The target is a PqqD family protein from Sphingomonas.

Target sequence: MSATYRRTAATMSTDVGDDVVALQADRGFAYGMEEVTATVWRLLEEPRGIDDLVARLTSEYEVDDAQCRAEVVALLEQMTSEGLVEEVR

Starting antibody Fv, with heavy (HC) and light (LC) chains each numbered sequentially: VH: EVQLVQSGAEVKKPGESLKISCKGSGYSSTNGWTGWVRQMPGKGLEWMGIIILIFDVARYSPSFQGQVTISADKSISTAYLQWSSLKASDTAMYYCARALSGEYSPNAFIYWGQGTLVTVSS VL: QSVLTQPPSVSGAPGQRVTISCTGSSSNIFLGQRRHWYQQLPGTAPKLLIYGNDKRPSGVPDRFSGSKSGTSASLAITGLQSEDEADYYCQSQEGLSLLYVFGGGTKLTVL

A model of the two together, with the target as the first chain:
């Protein structure tokens, strides 16, 4: 049902402790990802759909499915707007 | 032992330029970042911006964008905060702070400089 | 822009427990989740007191503790002592940016 997302080629990232730090080279902006956001980013090392992301997050964190889905959608929209991820078509 | 040592207090006039420094010692990791924090007299702490050492890229809080320049020279473990034209409203205490990976969370700023008091008056 | 709201002041008598709240203004439960706490004694640089919501750096007494639920975090100080009189700031990250936000600070007075 859900769209598949992947990291953009313009984005490079590295782990800094438990967090992820990323640079979006086209925009020249650096980003920091912690907690659930870092987990989502790591899961997107491979392209993934929203349903898969929600299933993995609800297995790892104490969050109900509906709230998790709403937050994942919002997060992916923000990551897309920043050029960090893109929808695979 | 990790230390951040800032340059000494400054007394300046409006319109003058200034570059203050924050020299780190006692660590070898390039992972993490260094931030600058302003504290106006009698006020709270305000983040000005940070420099991400891995990418050598600075990021500024909106109210400081275009007002200051943050830079670093990794070869001497030193971060800088620079004004091209000081204003009286820049009178404040300026702290540098650094987060390192491996000991604590990357965005937990465990190391702080002693502060640099900048006084701008005519 | 995210706002962290702290009470401007709290007070307690020696030996008592006080709490300082830090409440975020947004519903971004995935973004800027961690809360860190700093103590600033008069005339000194801030010192990290609690990181990652509830962890203490080496050298911080166990009478300081932190917690977080949803967008609200709390710093608790038990066995209050006169040397605890200071300003306390909470901090989080603003969204995906590597920009941070301090709360307005809370002045703790020991009566």
């Amino acid at each position: 049902m859900s769209a598949t997302y992947r990291r953009t080629a313009a984005t490079m990232s590295t782990d800094v402790g438990d967090d992820v730090v990323a640079l979006q080279a086209d925009r020249g902006f650096a980003y920091g990802m912690e907690e659930v956001t870092a987990t989502v980013w790591r899961l997107l090392e491979e392209p993934r759909g929203i349903d898969d992301l929600v299933a993995r997050l609800t297995s790892e964190y104490e969050v109900d499915d509906a709230q998790c889905r709403a937050e994942v959608v919002a997060l992916l929209e923000q990551m897309t707007s920043e050029g960090l991820v893109e929808e695979v078509r | 032992e990790v230390q951040l040592v800032q340059s000494g207090a400054e007394v300046k006039k409006p319109g003058e330029s200034l570059k203050i420094s924050c020299k780190g010692s006692g660590y070898s990791s390039t992972n993490g970042w260094t931030g600058w924090v302003r504290q106006m007299p009698g006020k709270g702490l305000e983040w000005m911006g940070i420099i991400i050492l891995i990418f050598d890229v600075a990021r500024y809080s909106p109210s400081f964008q275009g007002q200051v320049t943050i830079s670093a020279d990794k070869s001497i473990s030193t971060a800088y905060l620079q004004w091209s034209s000081l204003k009286a409203s820049d009178t404040a205490m300026y702290y540098c702070a650094r987060a390192l990976s491996g000991e604590y969370s990357p965005n937990a700023f465990i190391y702080w400089g002693q502060g640099t008091l900048v006084t701008v008056s005519s | 822009q995210s706002v962290l709201t702290q009470p401007p002041s709290v007070s307690g008598a020696p030996g008592q427990r006080v709490t300082i709240s830090c409440t975020g203004s947004s519903s971004n439960i995935f973004l800027g989740q961690r809360r860190h706490w700093y103590q600033q004694l008069p005339g000194t640089a801030p010192k990290l007191l609690i990181y990652g919501n509830d962890k203490r750096p080496s050298g911080v007494p166990d009478r300081f503790s932190g917690s977080k639920s949803g967008t609200s975090a709390s710093l608790a100080i038990t066995g209050l002592q006169s040397e605890d009189e200071a300003d306390y700031y909470c901090q989080s990250q603003e969204g995906l940016s590597l920009l941070y936000v301090f709360g307005g600070g809370t002045k703790l007075t020991v009566l």

All structures and binding outcomes here are computed predictions; nothing has been measured.

## Mutant 1: LC F30I, L31W, Q93T

LC Phe30 lies against target Val36, Cys68, Glu71 and Val72, LC Leu31 only grazes the surface, and LC Gln93 hydrogen-bonds to the backbone of target Gly32. The predicted call on these three replacements: worse than the starting sequence, which remains the parent.

LC Ile30 keeps only target Glu71, LC Trp31 reaches target Val36 and Glu71, and LC Thr93 bonds to target Glu34 instead. Lost hydrophobic packing may be the cost, though no replacement is isolated.

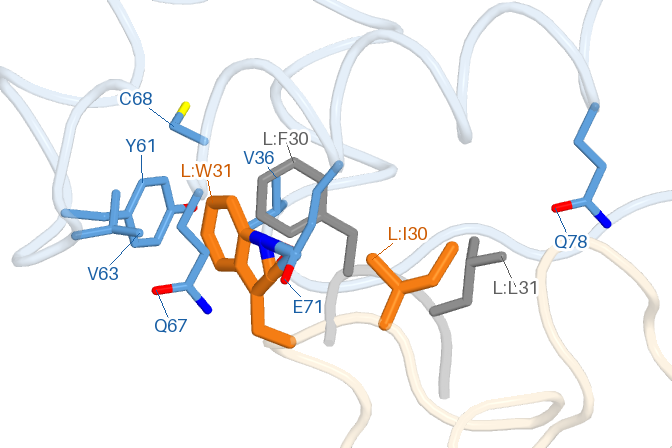
LC F30I and L31W near target Val36, Cys68 and Glu71, with old side chains gray, new ones orange and target residues blue. The close-ups each come from a single predicted structure, whose polar contacts are dashed; a bond that most other predictions lack is treated as absent in the text.

## Mutant 2: LC I29T, R34P, S97P

LC Arg34 forms salt bridges with target Asp19, Glu34 and Glu35, while LC Ile29 touches target Glu71 and LC Ser97 skims target Gly32. On the modelled target, this set is a probable impairment.

LC Thr29 bonds to target Gln67 and LC Pro97 meets target Tyr31, but all three salt bridges disappear. Leaving that acidic cluster without its countercharge likely outweighs the gains.

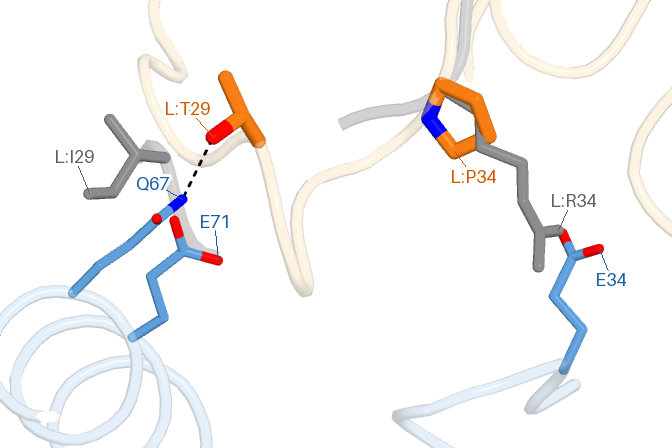
LC R34P and I29T near target Glu34, Gln67 and Glu71, with the old binder superposed on the new pose.

## Mutant 3: LC G95L

LC Gly95, in CDR-L3, makes only glancing contact with target Gly32. The binder bearing G95L is predicted to engage the target more tightly than the parent sequence does, and becomes the new parent.

The leucine rests on target Leu75, and LC Phe30 picks up target Tyr61 and Val63. Covering a hydrophobic spot on the helix, which glycine cannot do, plausibly explains the gain.

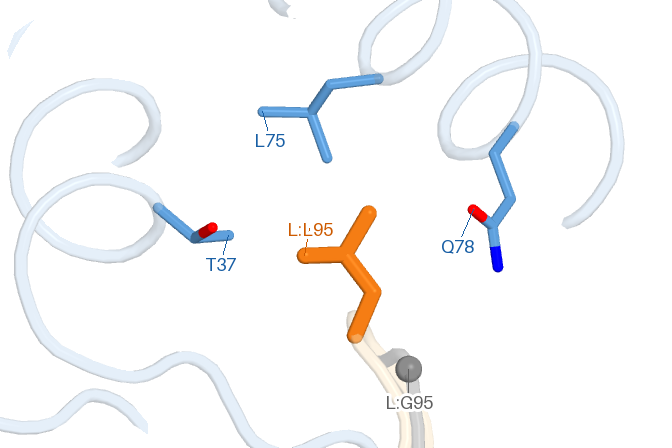
LC G95L with target Thr37, Leu75 and Gln78.

## Mutant 4: HC F55W, E103G and LC I29T

HC Phe55 covers target strand residues Val21, Ala22 and Leu23, HC Glu103 has no stable contact, and the LC Ile29 backbone bonds to target Glu71. The computed verdict: worse.

HC Trp55 adds target Met12 and Thr14, and LC Thr29 bonds to target Gln67, while HC Ser101 loses target Val16. These contacts do not readily explain the decline.

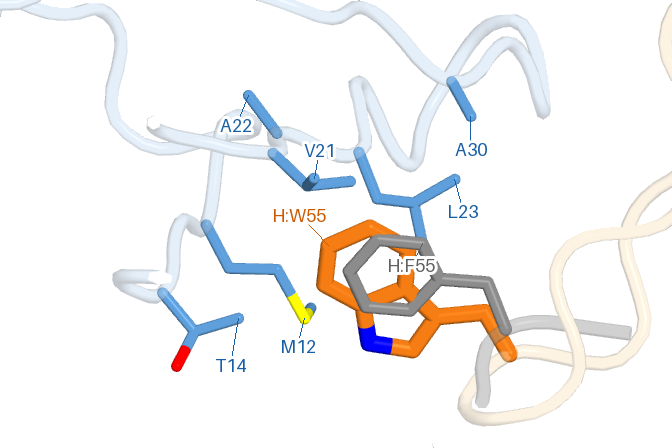
HC F55W with target Met12, Thr14, Val21 and Leu23.

## Mutant 5: HC F55W and LC F30L, Q93K

HC Phe55 sits on the same strand, LC Phe30 occupies a patch of target Val36, Leu57, Tyr61, Val63 and Cys68, and LC Gln93 bonds to target Gly32. Against the target, the prediction is a probable improvement, and all three replacements carry forward.

HC Trp55 again spreads to target Met12 and Thr14, and LC Leu30 holds the patch except for target Leu57. LC Lys93 keeps the hydrogen bond and lies along target Glu34, where positive charge should be welcome. This mutant alone cannot apportion the credit.

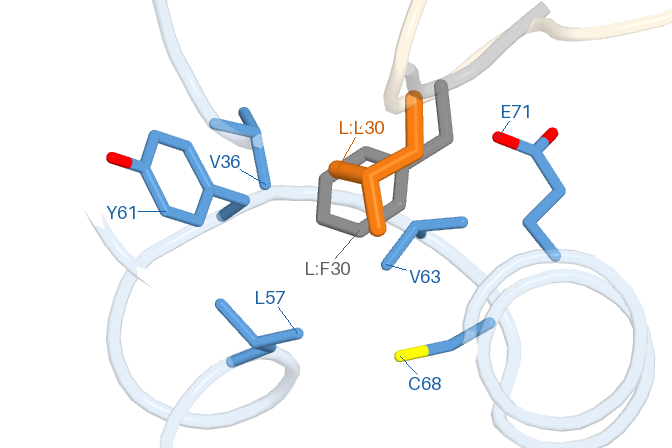
LC F30L with target Val36, Leu57, Tyr61, Val63 and Cys68.

## Mutant 6: LC S97K

LC Ser97 brushes target Ala30, Tyr31 and Gly32. With S97K, the binder is expected to engage the target about as tightly as the parent sequence does, so serine stays.

The lysine lies against target Phe29 and Tyr31 and pairs with target Glu82. However, LC Arg34 loses its salt bridge to target Asp19, so gains and losses may cancel.

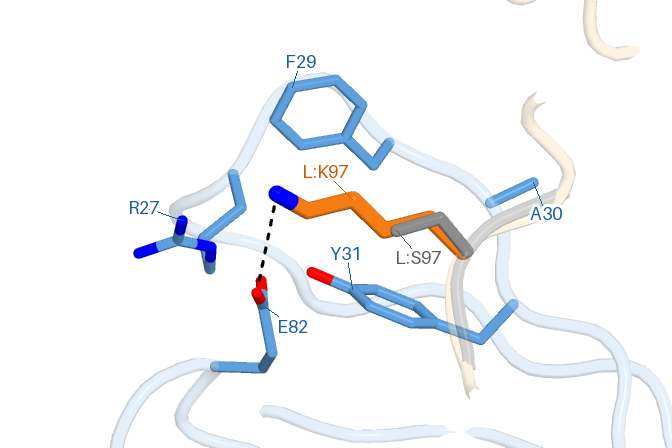
LC S97K with target Phe29, Tyr31 and Glu82.

## Mutant 7: LC N28S, L31H, L96M

LC Asn28 touches target Glu71, and LC Leu31 now contacts target Val36, Thr37, Glu71 and Leu75. LC Leu96 nestles among target Met33, Leu75, Gln78 and Met79. The predicted call: far worse.

LC His31 makes no lasting contact, LC Ser28 hardly any, and LC Met96 gives up target Met33 and Leu75. LC Leu95 leaves target Leu75 too, suggesting that the hydrophobic cluster around that residue comes apart.

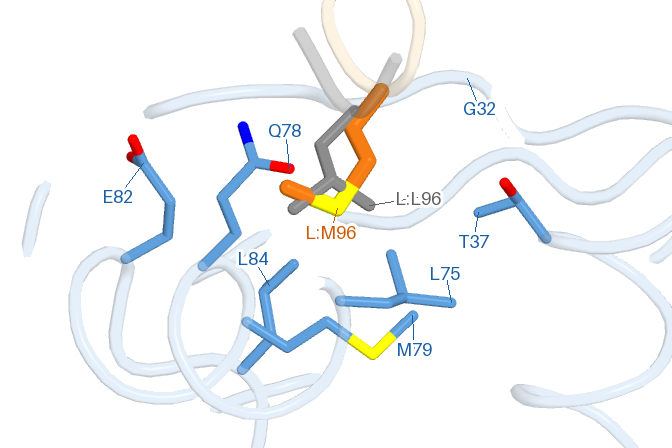
LC L96M with target Gly32, Leu75, Gln78 and Met79.

## Mutant 8: HC P106G

HC Pro106, in CDR-H3, leans on target Val16 and Asp19. P106G is modelled as a probable impairment on this target.

Glycine trades that packing for a backbone hydrogen bond to target Asp19, and HC Trp33 also slips off target Val16. Less cover for the valine and a more flexible loop could both contribute.

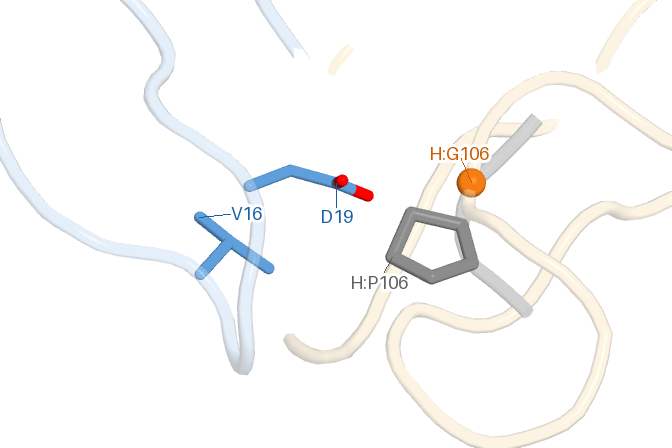
HC P106G with target Val16 and Asp19.

## Mutant 9: LC L30F

LC Leu30 contacts target Val36, Tyr61, Val63 and Cys68. With phenylalanine restored, the binder is predicted to hold the target about as tightly as the parent sequence does, and leucine is retained.

The ring regains target Leu57, while neighbouring residues shed contacts. The patch apparently accepts either side chain, which points to HC F55W, LC Q93K or both as the source of the gain in mutant 5.

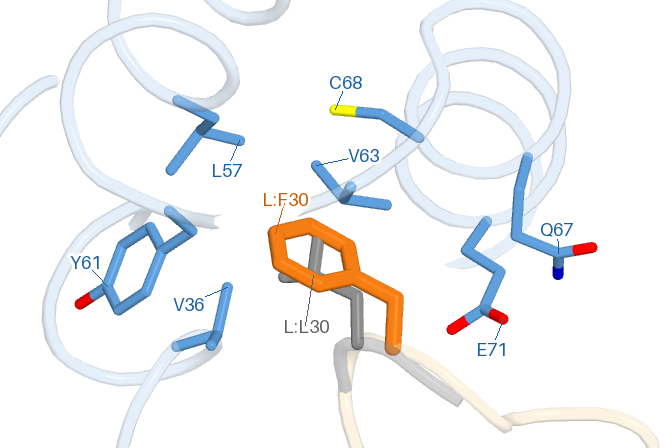
LC L30F with target Val36, Leu57, Tyr61 and Cys68.

## Mutant 10: HC W55F and LC S27N, L30H

HC Trp55 spans target Met12, Thr14 and Val21 through Leu23, LC Ser27 grazes target Gln67 and Glu71, and LC Leu30 fills its hydrophobic patch. The computed call: worse.

HC Phe55 loses target Met12 and Thr14, LC Asn27 has no steady partner, and LC His30 abandons the patch for target Gln67 and Glu71. Reduced nonpolar burial on either chain could be responsible.

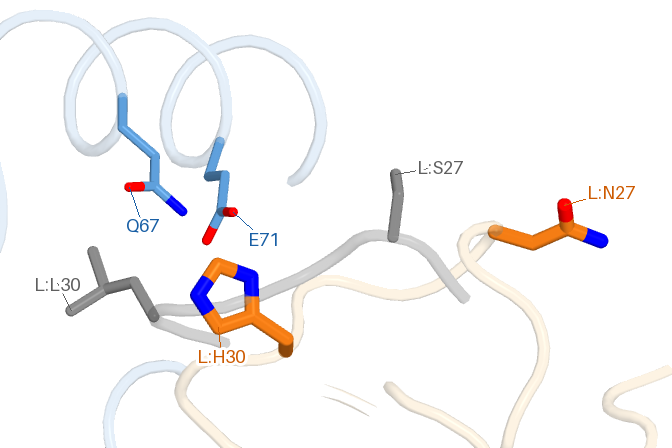
LC L30H and S27N near target Gln67 and Glu71, with the old binder superposed on the new pose.

## Mutant 11: LC L95M, L96K, S97F

LC Leu95 and Leu96 share target Leu75, with LC Leu96 also bonding backbone to backbone with target Gly32; LC Ser97 makes only light contact. On the target, these replacements are predicted to be a severe impairment.

None of the new residues can be placed reliably, so contacts offer no explanation. Putting a charge into the largely nonpolar site of LC Leu96 is one reasonable suspect.

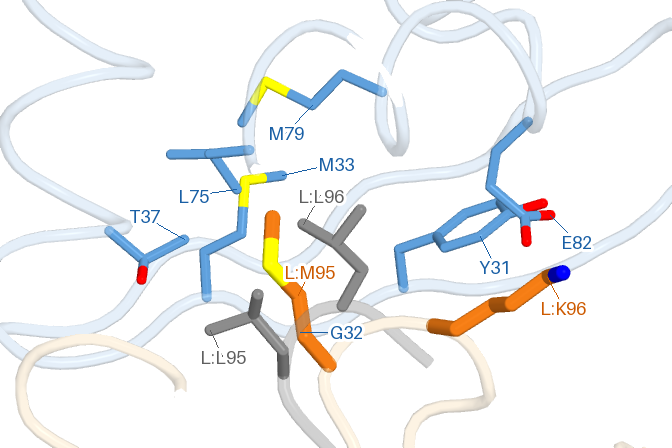
LC L96K and L95M, superposed on the parent's pose, near target Met33, Leu75 and Met79.

## Mutant 12: HC N107F and LC G32A, L96R

HC Asn107 hydrogen-bonds to target Asp19, LC Gly32 skims target Glu35, and LC Leu96 sits against target Met33, Leu75, Gln78 and Met79. This mutant is predicted to engage the target far less tightly than the parent sequence does.

LC Arg96 retains only target Gln78 and loses the backbone bond to target Gly32. HC Phe107 exchanges its hydrogen bond for packing on an acidic surface, and LC Ala32 makes no stable contact. Charge at LC position 96 is again suspect, though not tested alone.

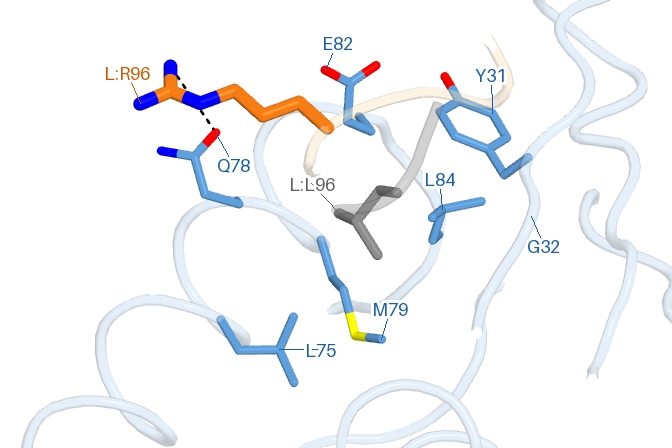
LC L96R with target Gly32, Leu75, Gln78 and Met79.

## Mutant 13: LC Q33F

LC Gln33 lies against target Glu34 and hydrogen-bonds to it. The predicted verdict on Q33F: far worse.

Phenylalanine finds no steady partner, and LC Lys93 also loses target Glu34. The whole decline belongs to this replacement, probably because the ring cannot give the carboxylate the hydrogen bond that the amide supplies.

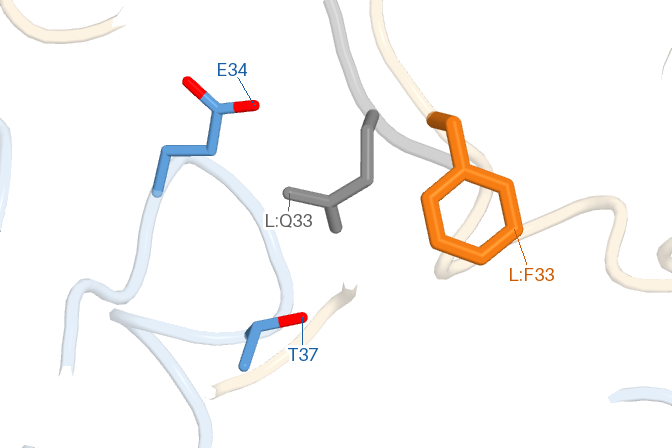
LC Q33F with target Glu34 and Thr37.

## Mutant 14: LC S27Y, I29R, L95N

LC Ser27 brushes target Gln67 and Glu71, the LC Ile29 backbone bonds to that glutamate, and LC Leu95 covers target Thr37 and Leu75. The modelled effect on the target: probable impairment.

LC Tyr27 makes no lasting contact, and LC Arg29 adds target Gln67. LC Asn95 bonds to target Thr37 but leaves target Leu75, plausibly undoing the benefit seen in mutant 3.

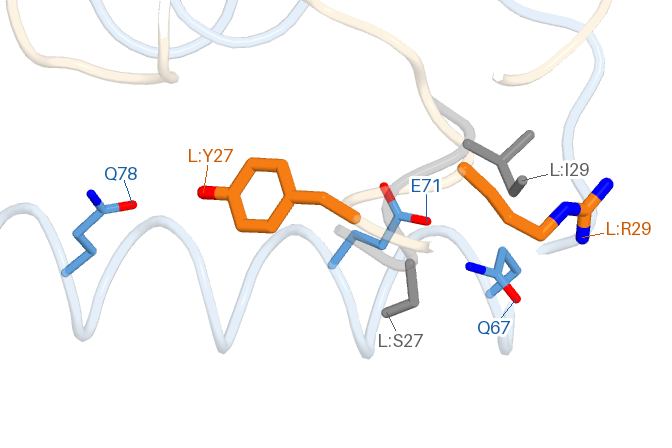
LC I29R and S27Y with target Gln67, Glu71 and Gln78.

## Mutant 15: HC A58T, S101T and LC S97K

HC Ala58 has no stable target contact, HC Ser101 touches target Val16, and LC Ser97 skims the strand around target Tyr31. The binder bearing these replacements is predicted to engage the target more tightly than the parent sequence does, and all three are kept.

LC Lys97 meets target Tyr31 and Glu82, this time with the bridge from LC Arg34 to target Asp19 intact. HC Thr101 stays on target Val16, and HC Thr58 remains out of contact. Since S97K alone made no difference, the HC replacements presumably contribute, independently or with the lysine, but their contacts do not show how.

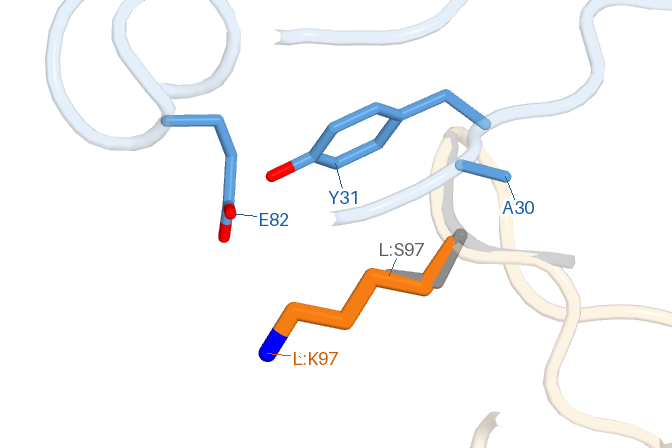
LC S97K with target Ala30, Tyr31 and Glu82.

## The resulting design

Mutant 15 is the best overall, and its predicted binding is far better than that of the starting sequence. It carries HC F55W, A58T and S101T with LC F30L, Q93K, G95L and S97K, and its interface is modelled with confidence.

Final sequence: VH: EVQLVQSGAEVKKPGESLKISCKGSGYSSTNGWTGWVRQMPGKGLEWMGIIILIWDVTRYSPSFQGQVTISADKSISTAYLQWSSLKASDTAMYYCARALTGEYSPNAFIYWGQGTLVTVSS VL: QSVLTQPPSVSGAPGQRVTISCTGSSSNILLGQRRHWYQQLPGTAPKLLIYGNDKRPSGVPDRFSGSKSGTSASLAITGLQSEDEADYYCQSKELLKLLYVFGGGTKLTVL

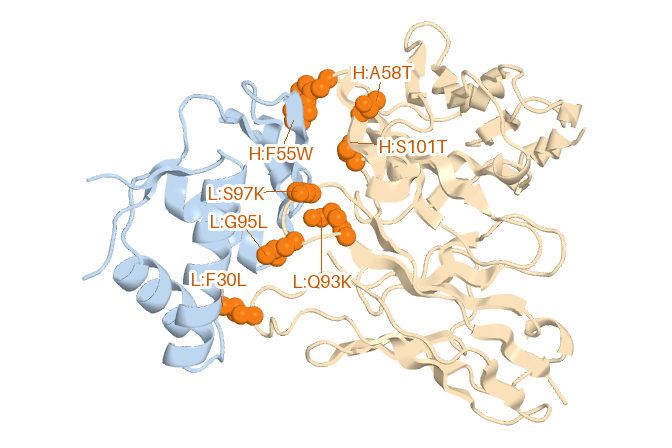
The final complex, with the target pale blue, the binder pale orange and side chains that differ from the start as orange spheres.

## What this target wants

The predictions favor hydrophobic cover for the target's helices: leucines at LC 31, 95 and 96 around target Leu75, and leucine or phenylalanine at LC 30 against target Val36, Tyr61, Val63 and Cys68. Beside the acidic target residues Asp19, Glu34 and Glu35, they favor hydrogen-bond donors and positive charge, supplied by LC Gln33, Arg34 and Lys93 and HC Asn107.

Along the target's strands, the favored design has an aromatic at HC 55 over target Val21 through Leu23, and proline at HC 106 on target Val16. Lysine at LC 97 reaches target Glu82 but brings no predicted gain alone.

The clearest evidence, from single replacements, supports LC Leu95, LC Gln33 and HC Pro106, and argues against phenylalanine at LC 33 or glycine at HC 106. Less directly, the predictions for combined replacements disfavor positive charge at LC 96, polar side chains at LC 30, 31 and 95, and proline in place of LC Arg34.